# Tuning a helical minibinder against a bacterial pleckstrin homology domain

A lone phenylalanine, set on a helix, supplies the only aromatic ring in this binding site. Aliphatic side chains, threonines and several positive charges make up much of the rest. The target is a bacterial pleckstrin homology domain-containing protein, and its partner is an 81-residue minibinder with two helices.

Target sequence: MASLSVHPDRLEIHLTRTERTFAVRRDSIVVKRENIRSVIIAEDPWIWLRGIRSPGTFIPLVLAAGTWKFHGGKDFVSIKRQRQAVVIDLVDEEFSRLILTSQHAPDLIASLKLPAV

Starting binder: NYLFYKLFYKKAAEMVDAIDAADDRIEERRRRRRRLREEGEEEEEEEEEERRIERLEEILDYLMRQFFYLLLFFMYVAANQ

Computed backbone of the complex, before any changes:
């Protein structure tokens, strides 16, 4: 499962070898903490998918991993089964949104101390 | 063939869970070794055995990933006749 490392200046997303393979991506994702617009927990992350997979792995309701492109940008997705995921909206980053199945999402939200909507 | 797709979807879902669990075990073993090495508590023989086990687990995890993609390819071929 992906792990999330919160630093004072940045958020690092560490993917397992399998997650990197399914997502067709070699590197971790690093985003500036100041560029994080919002973080929420999605009980059904599948409804958050938008656009067209390019590249990655997609099996409906089983696995979605990789990049989803749409008119205004692209999202990075790592969804496994029907587990909850964290949805992170970004500005001025490579991805407009990260959708990540993670077992420590509540701890992430507390660590980021994001302002209310 | 409805039964065919149901069986393969179930198997694909089971393999995703198994691969994810194996990846988590590999990462936890690596973290434990790193902590012990930093604290200087791990003996040389114990470290070598742990490294050997980790390599075998990585090989198994790699093979499970390859089999998963072959399963997906087989599902694709079967769907297109």
């Amino acid at each position: 499962m992906a792990s999330l490392s919160v630093h004072p200046d940045r958020l690092e997303i560490h993917l397992t070898r399998t997650e990197r393979t399914f997502a067709v991506r070699r590197d971790s994702i690093v985003v500036k903490r100041e560029n994080i617009r919002s973080v929420i927990i999605a009980e059904d992350p599948w409804i958050w998918l938008r656009g067209i997979r390019s590249p990655g792995t997609f099996i409906p309701l089983v696995l979605a991993a990789g990049t989803w492109k749409f008119h205004g940008g692209k999202d990075f997705v790592s969804i496994k089964r029907q587990r909850q995921a964290v949805v992170i909206d970004l500005v001025d980053e490579e991805f407009s949104r990260l959708i990540l199945t993670s077992q420590h999402a509540p701890d992430l939200i507390a660590s980021l101390k994001l302002p209310a909507v | 063939n409805y039964l065919f797709y149901k069986l393969f979807y179930k198997k694909a879902a089971e393999m995703v869970d198994a691969i994810d669990a194996a990846d988590d075990r590999i990462e936890e073993r690596r973290r434990r070794r790193r902590r012990l090495r930093e604290e200087g508590e791990e003996e040389e023989e114990e470290e070598e055995e742990e490294r050997r086990i980790e390599r075998l687990e990585e090989i198994l995890d790699y093979l499970m990933r390859q089999f998963f993609y072959l399963l997906l390819f087989f599902m694709y071929v079967a769907a297109n006749q």

Every structure and every effect on binding here comes from computational prediction, not measurement. Each design modifies the parent, meaning the best binder so far, and substitutions always refer to the binder.

## 1. Asp17→Glu + Glu58→Gln + Arg65→Asn

The binder's Asp17 forms salt bridges with target Arg81 and Arg83, Glu58 pairs with target Arg17, and Arg65 hydrogen-bonds to target Thr18. Grafting these substitutions onto the parent loosens its predicted grip.

No reliable pose emerges. Glutamate keeps its charge but reaches farther, while the two amides remove charges, so any of the three could disturb a polar contact.

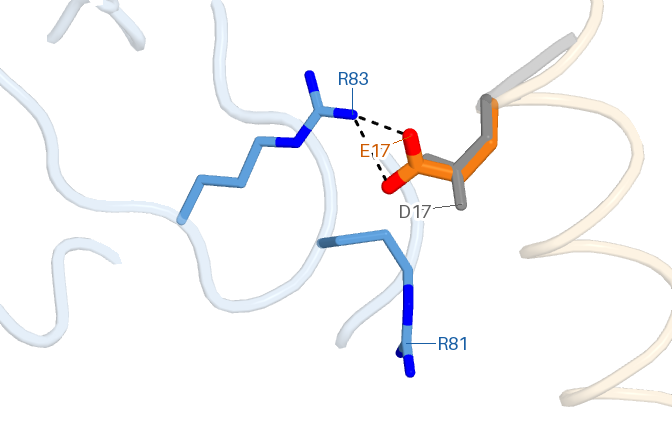
Asp17→Glu beside target Arg81 and Arg83, with the old side chain gray, the new one orange and target residues blue. Only one of the repeated predictions is pictured each time, with dashes for its possible hydrogen bonds; the discussion ignores those that don't recur across predictions.

## 2. Gly40→Glu + Arg65→Tyr + Tyr69→Phe

Gly40 lies in a loop with no steady target contact. On helix 2, Arg65 meets target Thr18, while Tyr69 rests against target Thr21 and Phe22 and hydrogen-bonds to Thr57. This variant is predicted to be a weaker binder than the parent.

Its placement is uncertain. Phenylalanine lacks the hydroxyl for the Thr57 bond, though losing the arginine or the flexible glycine could also matter.

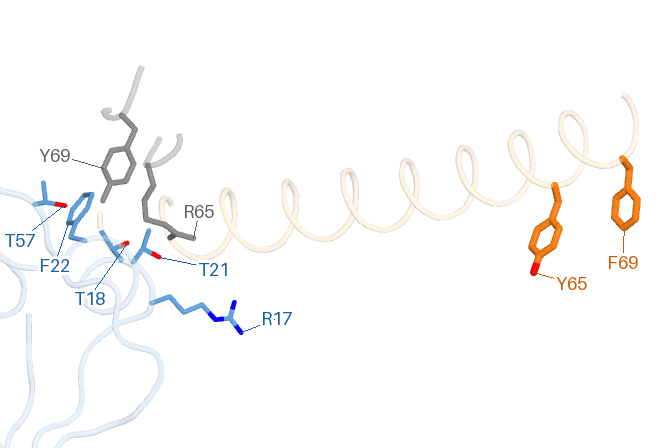
Tyr69→Phe and Arg65→Tyr laid onto the parent's pose, near target Arg17, Thr18, Thr21, Phe22 and Thr57.

## 3. Ala13→Leu + Asp23→Lys

On helix 1, Ala13 nestles against target Val62 and Arg81, with a backbone hydrogen bond to the latter. Asp23 hydrogen-bonds to target Thr16 and Thr18. Together, the substitutions weaken predicted affinity.

The binder finds no convincing pose. Leucine may crowd a close approach, and lysine cannot accept hydrogen bonds from threonine as aspartate can.

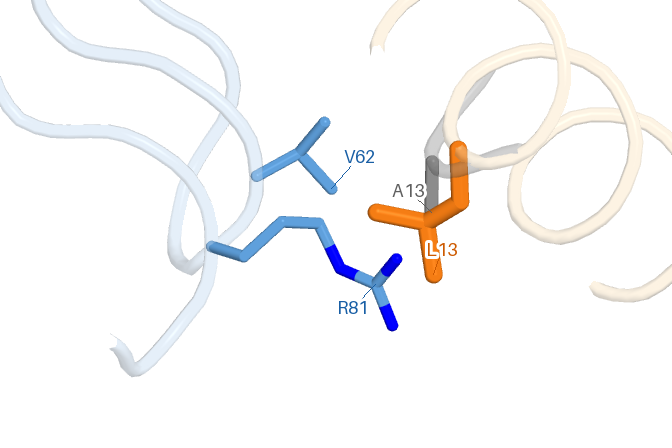
Ala13→Leu overlaid on the parent's pose beside target Val62 and Arg81.

## 4. Asp17→Gln + Ile19→Tyr + Arg65→Leu

Asp17 bridges target Arg81 and Arg83, while Ile19 and Arg65 both lean on target Thr18. The predicted outcome is a loss of affinity.

The new contacts cannot be read with confidence. Giving up the salt bridges and the arginine's hydrogen bond is a plausible cause, as is the tyrosine's bulk.

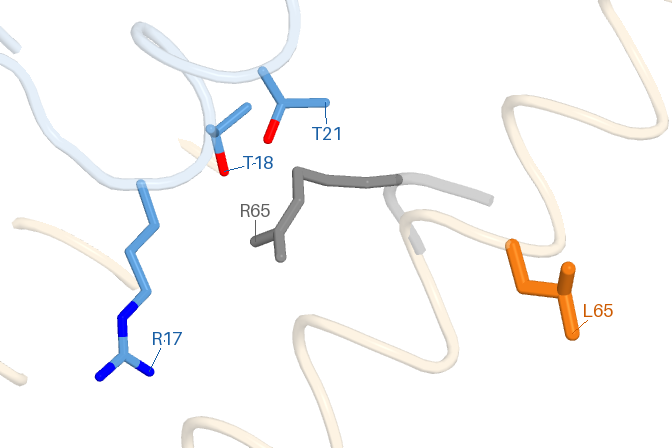
Arg65→Leu laid onto the parent's pose near target Arg17, Thr18 and Thr21.

## 5. Ala13→Arg + Glu58→Leu

Ala13 touches target Val62 and Arg81, and Glu58 pairs with target Arg17. The combination is modelled as affinity-lowering, so the starting binder remains the parent.

There is no dependable pose. An arginine beside target Arg81 probably brings crowding and repulsion, and leucine cannot form a salt bridge.

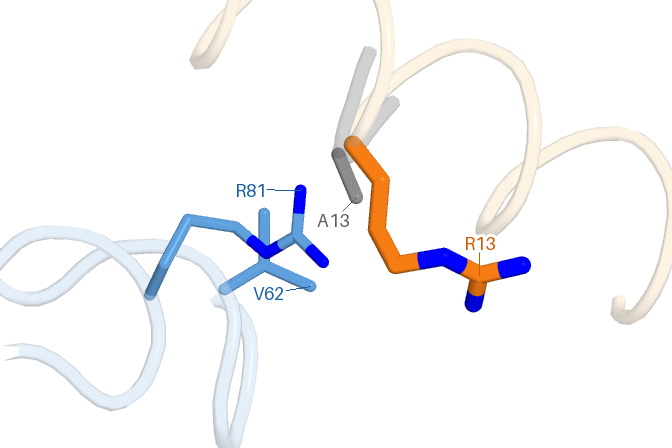
Ala13→Arg beside target Val62 and Arg81.

## 6. Arg34→Glu + Phe68→Val

Arg34 has no steady partner on the target, whereas Phe68 covers the target's hydrophobic patch of Phe22, Ile59 and Leu63. The prediction for binding is a large gain, and this design becomes the parent.

The pose shifts, and neither new residue keeps a steady target contact. Binder Val16 now reaches target Val62, and Asp23 and Leu60 press against target Thr18. Asp61 and Arg65 lose their hydrogen bonds to that threonine, while binder Arg30 no longer sits near the like charge of target Arg17. The benefit probably comes from this reseating, but neither substitution can be credited alone.

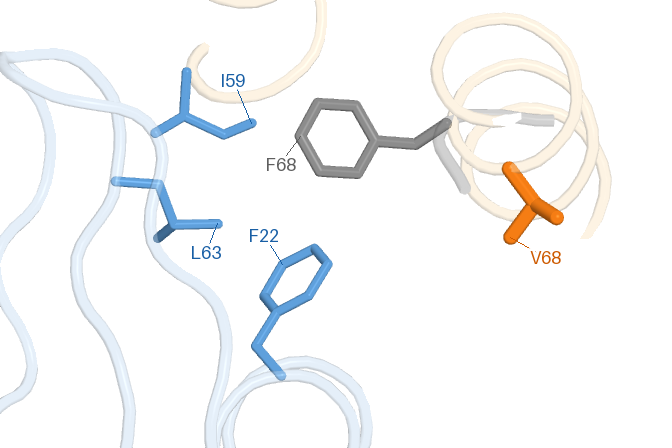
Phe68→Val with target Phe22, Ile59 and Leu63.

## 7. Asp17→Gln + Asp23→Tyr + Leu60→Gln

Asp17 holds target Arg81 and Arg83, Asp23 bonds to target Thr16 and Thr18, and Leu60 touches Thr18 too. Adding these substitutions to the parent greatly loosens its modelled grip.

No trustworthy pose remains. Removing two acids and a nonpolar contact probably undermines several attachment points at once.

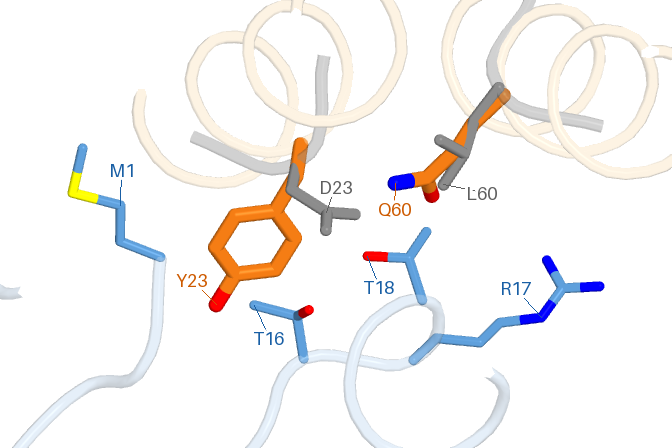
Asp23→Tyr and Leu60→Gln near target Met1, Thr16, Arg17 and Thr18.

## 8. Ala13→Gly + Asp20→Thr

Ala13 sits against target Val62 and Arg81. Asp20 bonds to the backbone of target Met1 and pairs with target Lys80 and Arg83, but also lies near the target's negative Glu19. The variant is predicted to bind about as well as the parent and is not carried forward.

Gly13 keeps the backbone bond, Thr20 touches only Lys80, and binder Val16 gains contact with Arg81. Asp17 loses its bridge to Arg83. Relief from repulsion, or a benefit from glycine, may offset the lost polar contacts.

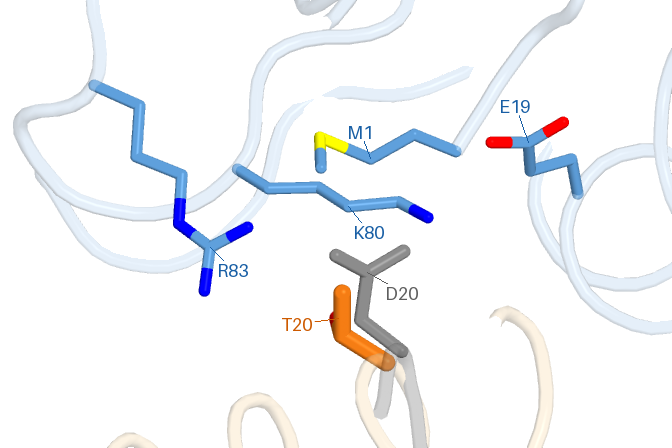
Asp20→Thr among target Met1, Glu19, Lys80 and Arg83.

## 9. Tyr9→Phe + Ala13→Gly + Val68→Phe

Tyr9 lies across target Ile59, Pro60 and Val62, Ala13 meets target Val62 and Arg81, and Val68 has no lasting contact. These substitutions improve predicted affinity, and all three pass into the new parent.

Phe9 retains Ile59 and Pro60, and Gly13 keeps only the backbone bond to Arg81. The restored Phe68 does not regain its old contacts. Trimming a hydroxyl and a methyl may let helix 1 settle more comfortably, although the individual effects are not separated.

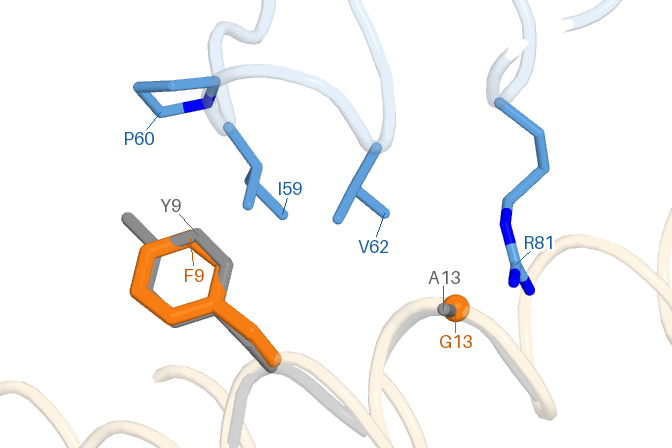
Tyr9→Phe and Ala13→Gly beside target Ile59, Pro60, Val62 and Arg81.

## 10. Glu14→Asp + Asp23→Leu + Phe67→Ser

Glu14 only grazes target Arg81, and Asp23 bonds to target Thr16 and Thr18. Phe67 now covers the hydrophobic patch once occupied by Phe68. The computed outcome is a large loss of affinity.

The binder cannot be placed reliably. Serine likely leaves the patch uncovered, and leucine's side chain offers the threonines no hydrogen bonds.

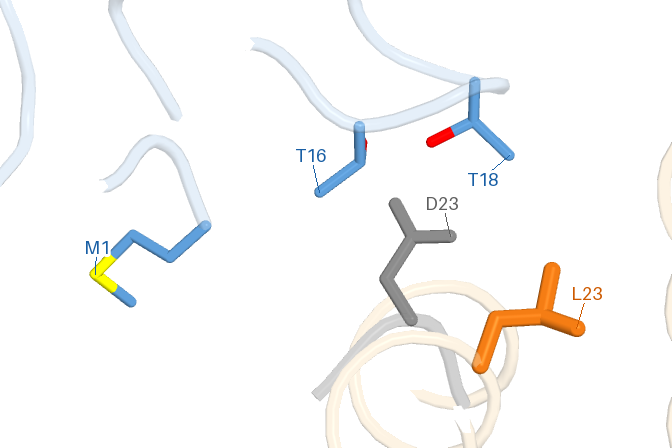
Asp23→Leu overlaid on the parent's pose near target Met1, Thr16 and Thr18.

## 11. Phe9→Tyr + Gly13→Ser + Leu72→Ile

Phe9 rests on target Ile59 and Pro60, Gly13 bonds to target Arg81, and Leu72 has no steady contact. This set is predicted to be strongly affinity-lowering.

Tyr9 trades Pro60 for Val62, Ser13 adds packing against Arg81, and Ile72 reaches Ile59. Binder Asp61 and Arg65 regain their bonds to target Thr18, but Val16, Ile19 and Asp23 lose packing against target Leu63, Phe22 and Thr18, respectively. The bulkier residues at 9 and 13 may push helix 1 out of its best fit.

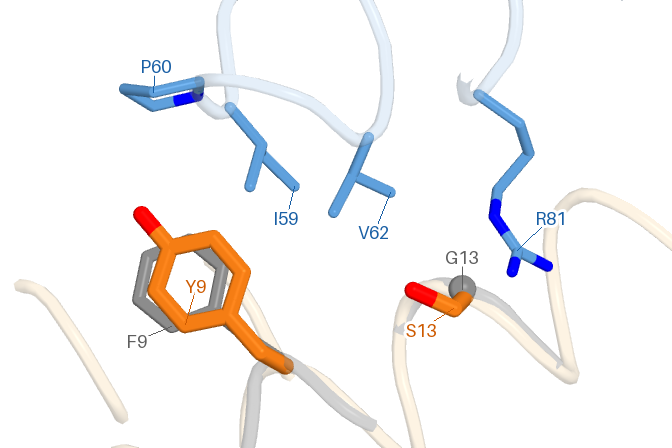
Phe9→Tyr and Gly13→Ser beside target Ile59, Pro60, Val62 and Arg81.

## 12. Ile53→Val + Ala78→Val

Neither of these helix 2 residues consistently touches the target. The binding prediction is a large loss.

The pose shifts: binder Val16 leaves target Val62 and Leu63 for Lys80, Ile19 loses target Phe22, and Arg65 returns to target Thr18. Neither valine makes a steady target contact, so direct contacts do not explain the shift.

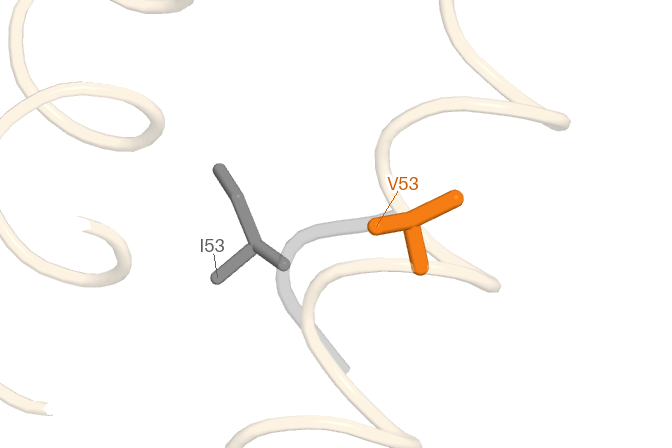
Ile53→Val, with the parent laid onto the new pose and no target residue close enough to draw.

## 13. Asp17→Gln + Leu60→Tyr + Met64→Tyr

Asp17 pairs with target Arg81 and Arg83, Leu60 touches target Thr18, and Met64 fits against target Thr18, Thr21 and Phe22. Building these changes into the parent sharply weakens its predicted hold.

No clear pose results. Two rigid rings may not fit where aliphatic chains did, and glutamine forfeits the salt bridges.

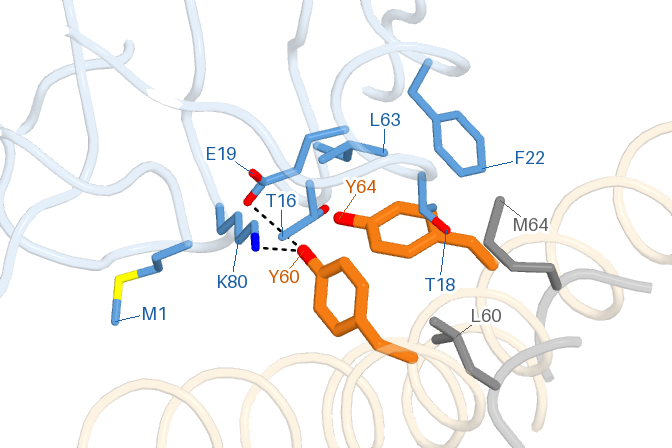
Met64→Tyr and Leu60→Tyr with target residues including Thr18, Phe22 and Leu63.

## 14. Gly13→Ala + Glu28→Arg + Glu39→Leu

Gly13 makes its backbone bond to target Arg81, while neither glutamate has a steady target partner. This variant is expected to be a far weaker binder.

Its pose is unresolved. Earlier parents accommodated alanine at 13, so the methyl may not be the whole story. A more positive net charge could also suit this arginine-rich site poorly.

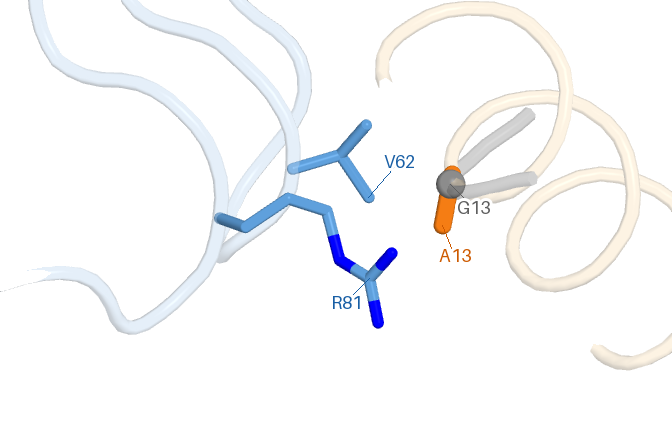
Gly13→Ala beside target Val62 and Arg81.

## 15. Asp23→Tyr + Asp61→His

Asp23 bonds to target Thr16 and Thr18, and Asp61 now forms a salt bridge with target Arg17. The pair greatly weakens computed affinity.

Tyr23 merely rests on Thr16, and His61 has no steady contact. Binder Val16 also loses target Val62 and Leu63, and Ile19 loses target Phe22. This suggests that the polar contacts help hold the hydrophobic ones in register.

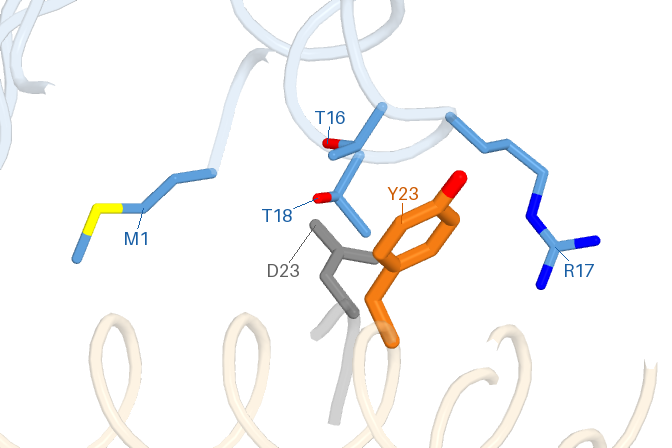
Asp23→Tyr near target Met1, Thr16, Arg17 and Thr18.

## 16. Phe8→Tyr + Glu27→Ala

Phe8 just brushes target Ile59, and Glu27 makes only marginal contact with target Thr16. The predicted result is a steep drop in affinity.

No reliable pose is found, and such light contacts do not explain so large an effect.

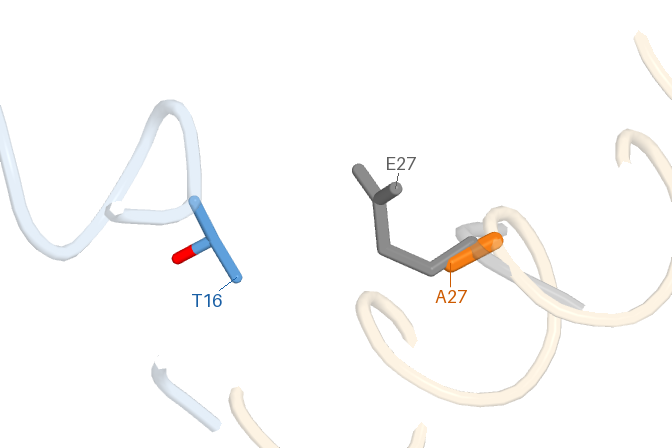
Glu27→Ala near target Thr16.

## What this target wants

The best binder is design 9, predicted to bind far better than the start and with a confidently modelled interface. Because position 68 returns to phenylalanine, its net changes are Tyr9→Phe + Ala13→Gly + Arg34→Glu.

Final binder: NYLFYKLFFKKAGEMVDAIDAADDRIEERRRRRERLREEGEEEEEEEEEERRIERLEEILDYLMRQFFYLLLFFMYVAANQ

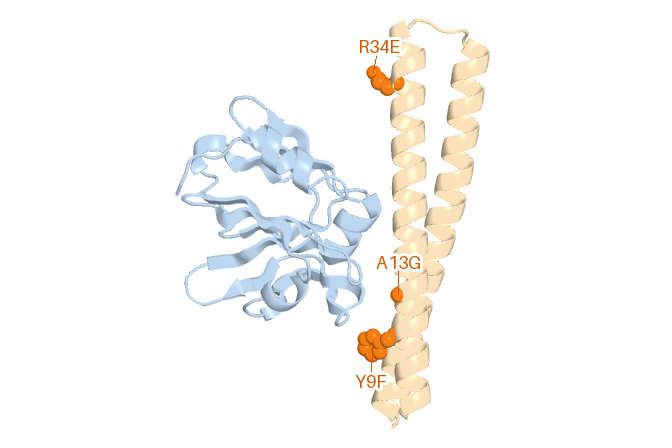
The final complex, with the target pale blue, the binder pale orange and side chains that differ from the start as orange spheres.

The predictions favor a hydrophobic face shared by both helices. Binder Phe9, Val16 and Leu71 cover the target's Ile59, Pro60, Val62 and Leu63 between them, while Ile19, Met64 and Phe67 surround target Phe22 and Leu60 meets target Thr18. Position 13, beside target Arg81, appears best kept tiny, with glycine in the best design.

Around that face, the predictions favor acids: Asp17 for target Arg81 and Arg83, Asp23 for target Thr16 and Thr18, and Glu57 and Asp61 for target Arg17. Asp20 looks more negotiable, since threonine there is tolerated alongside Gly13.

Every design changes several residues, so these preferences are inferences. They argue against bulk at 13, replacing Asp17 or Asp23, tyrosines at 60 and 64, and a small polar residue at 67. They also call for care away from the interface, where even mild substitutions can shift the modelled pose and pull Val16 and Ile19 off their hydrophobic partners.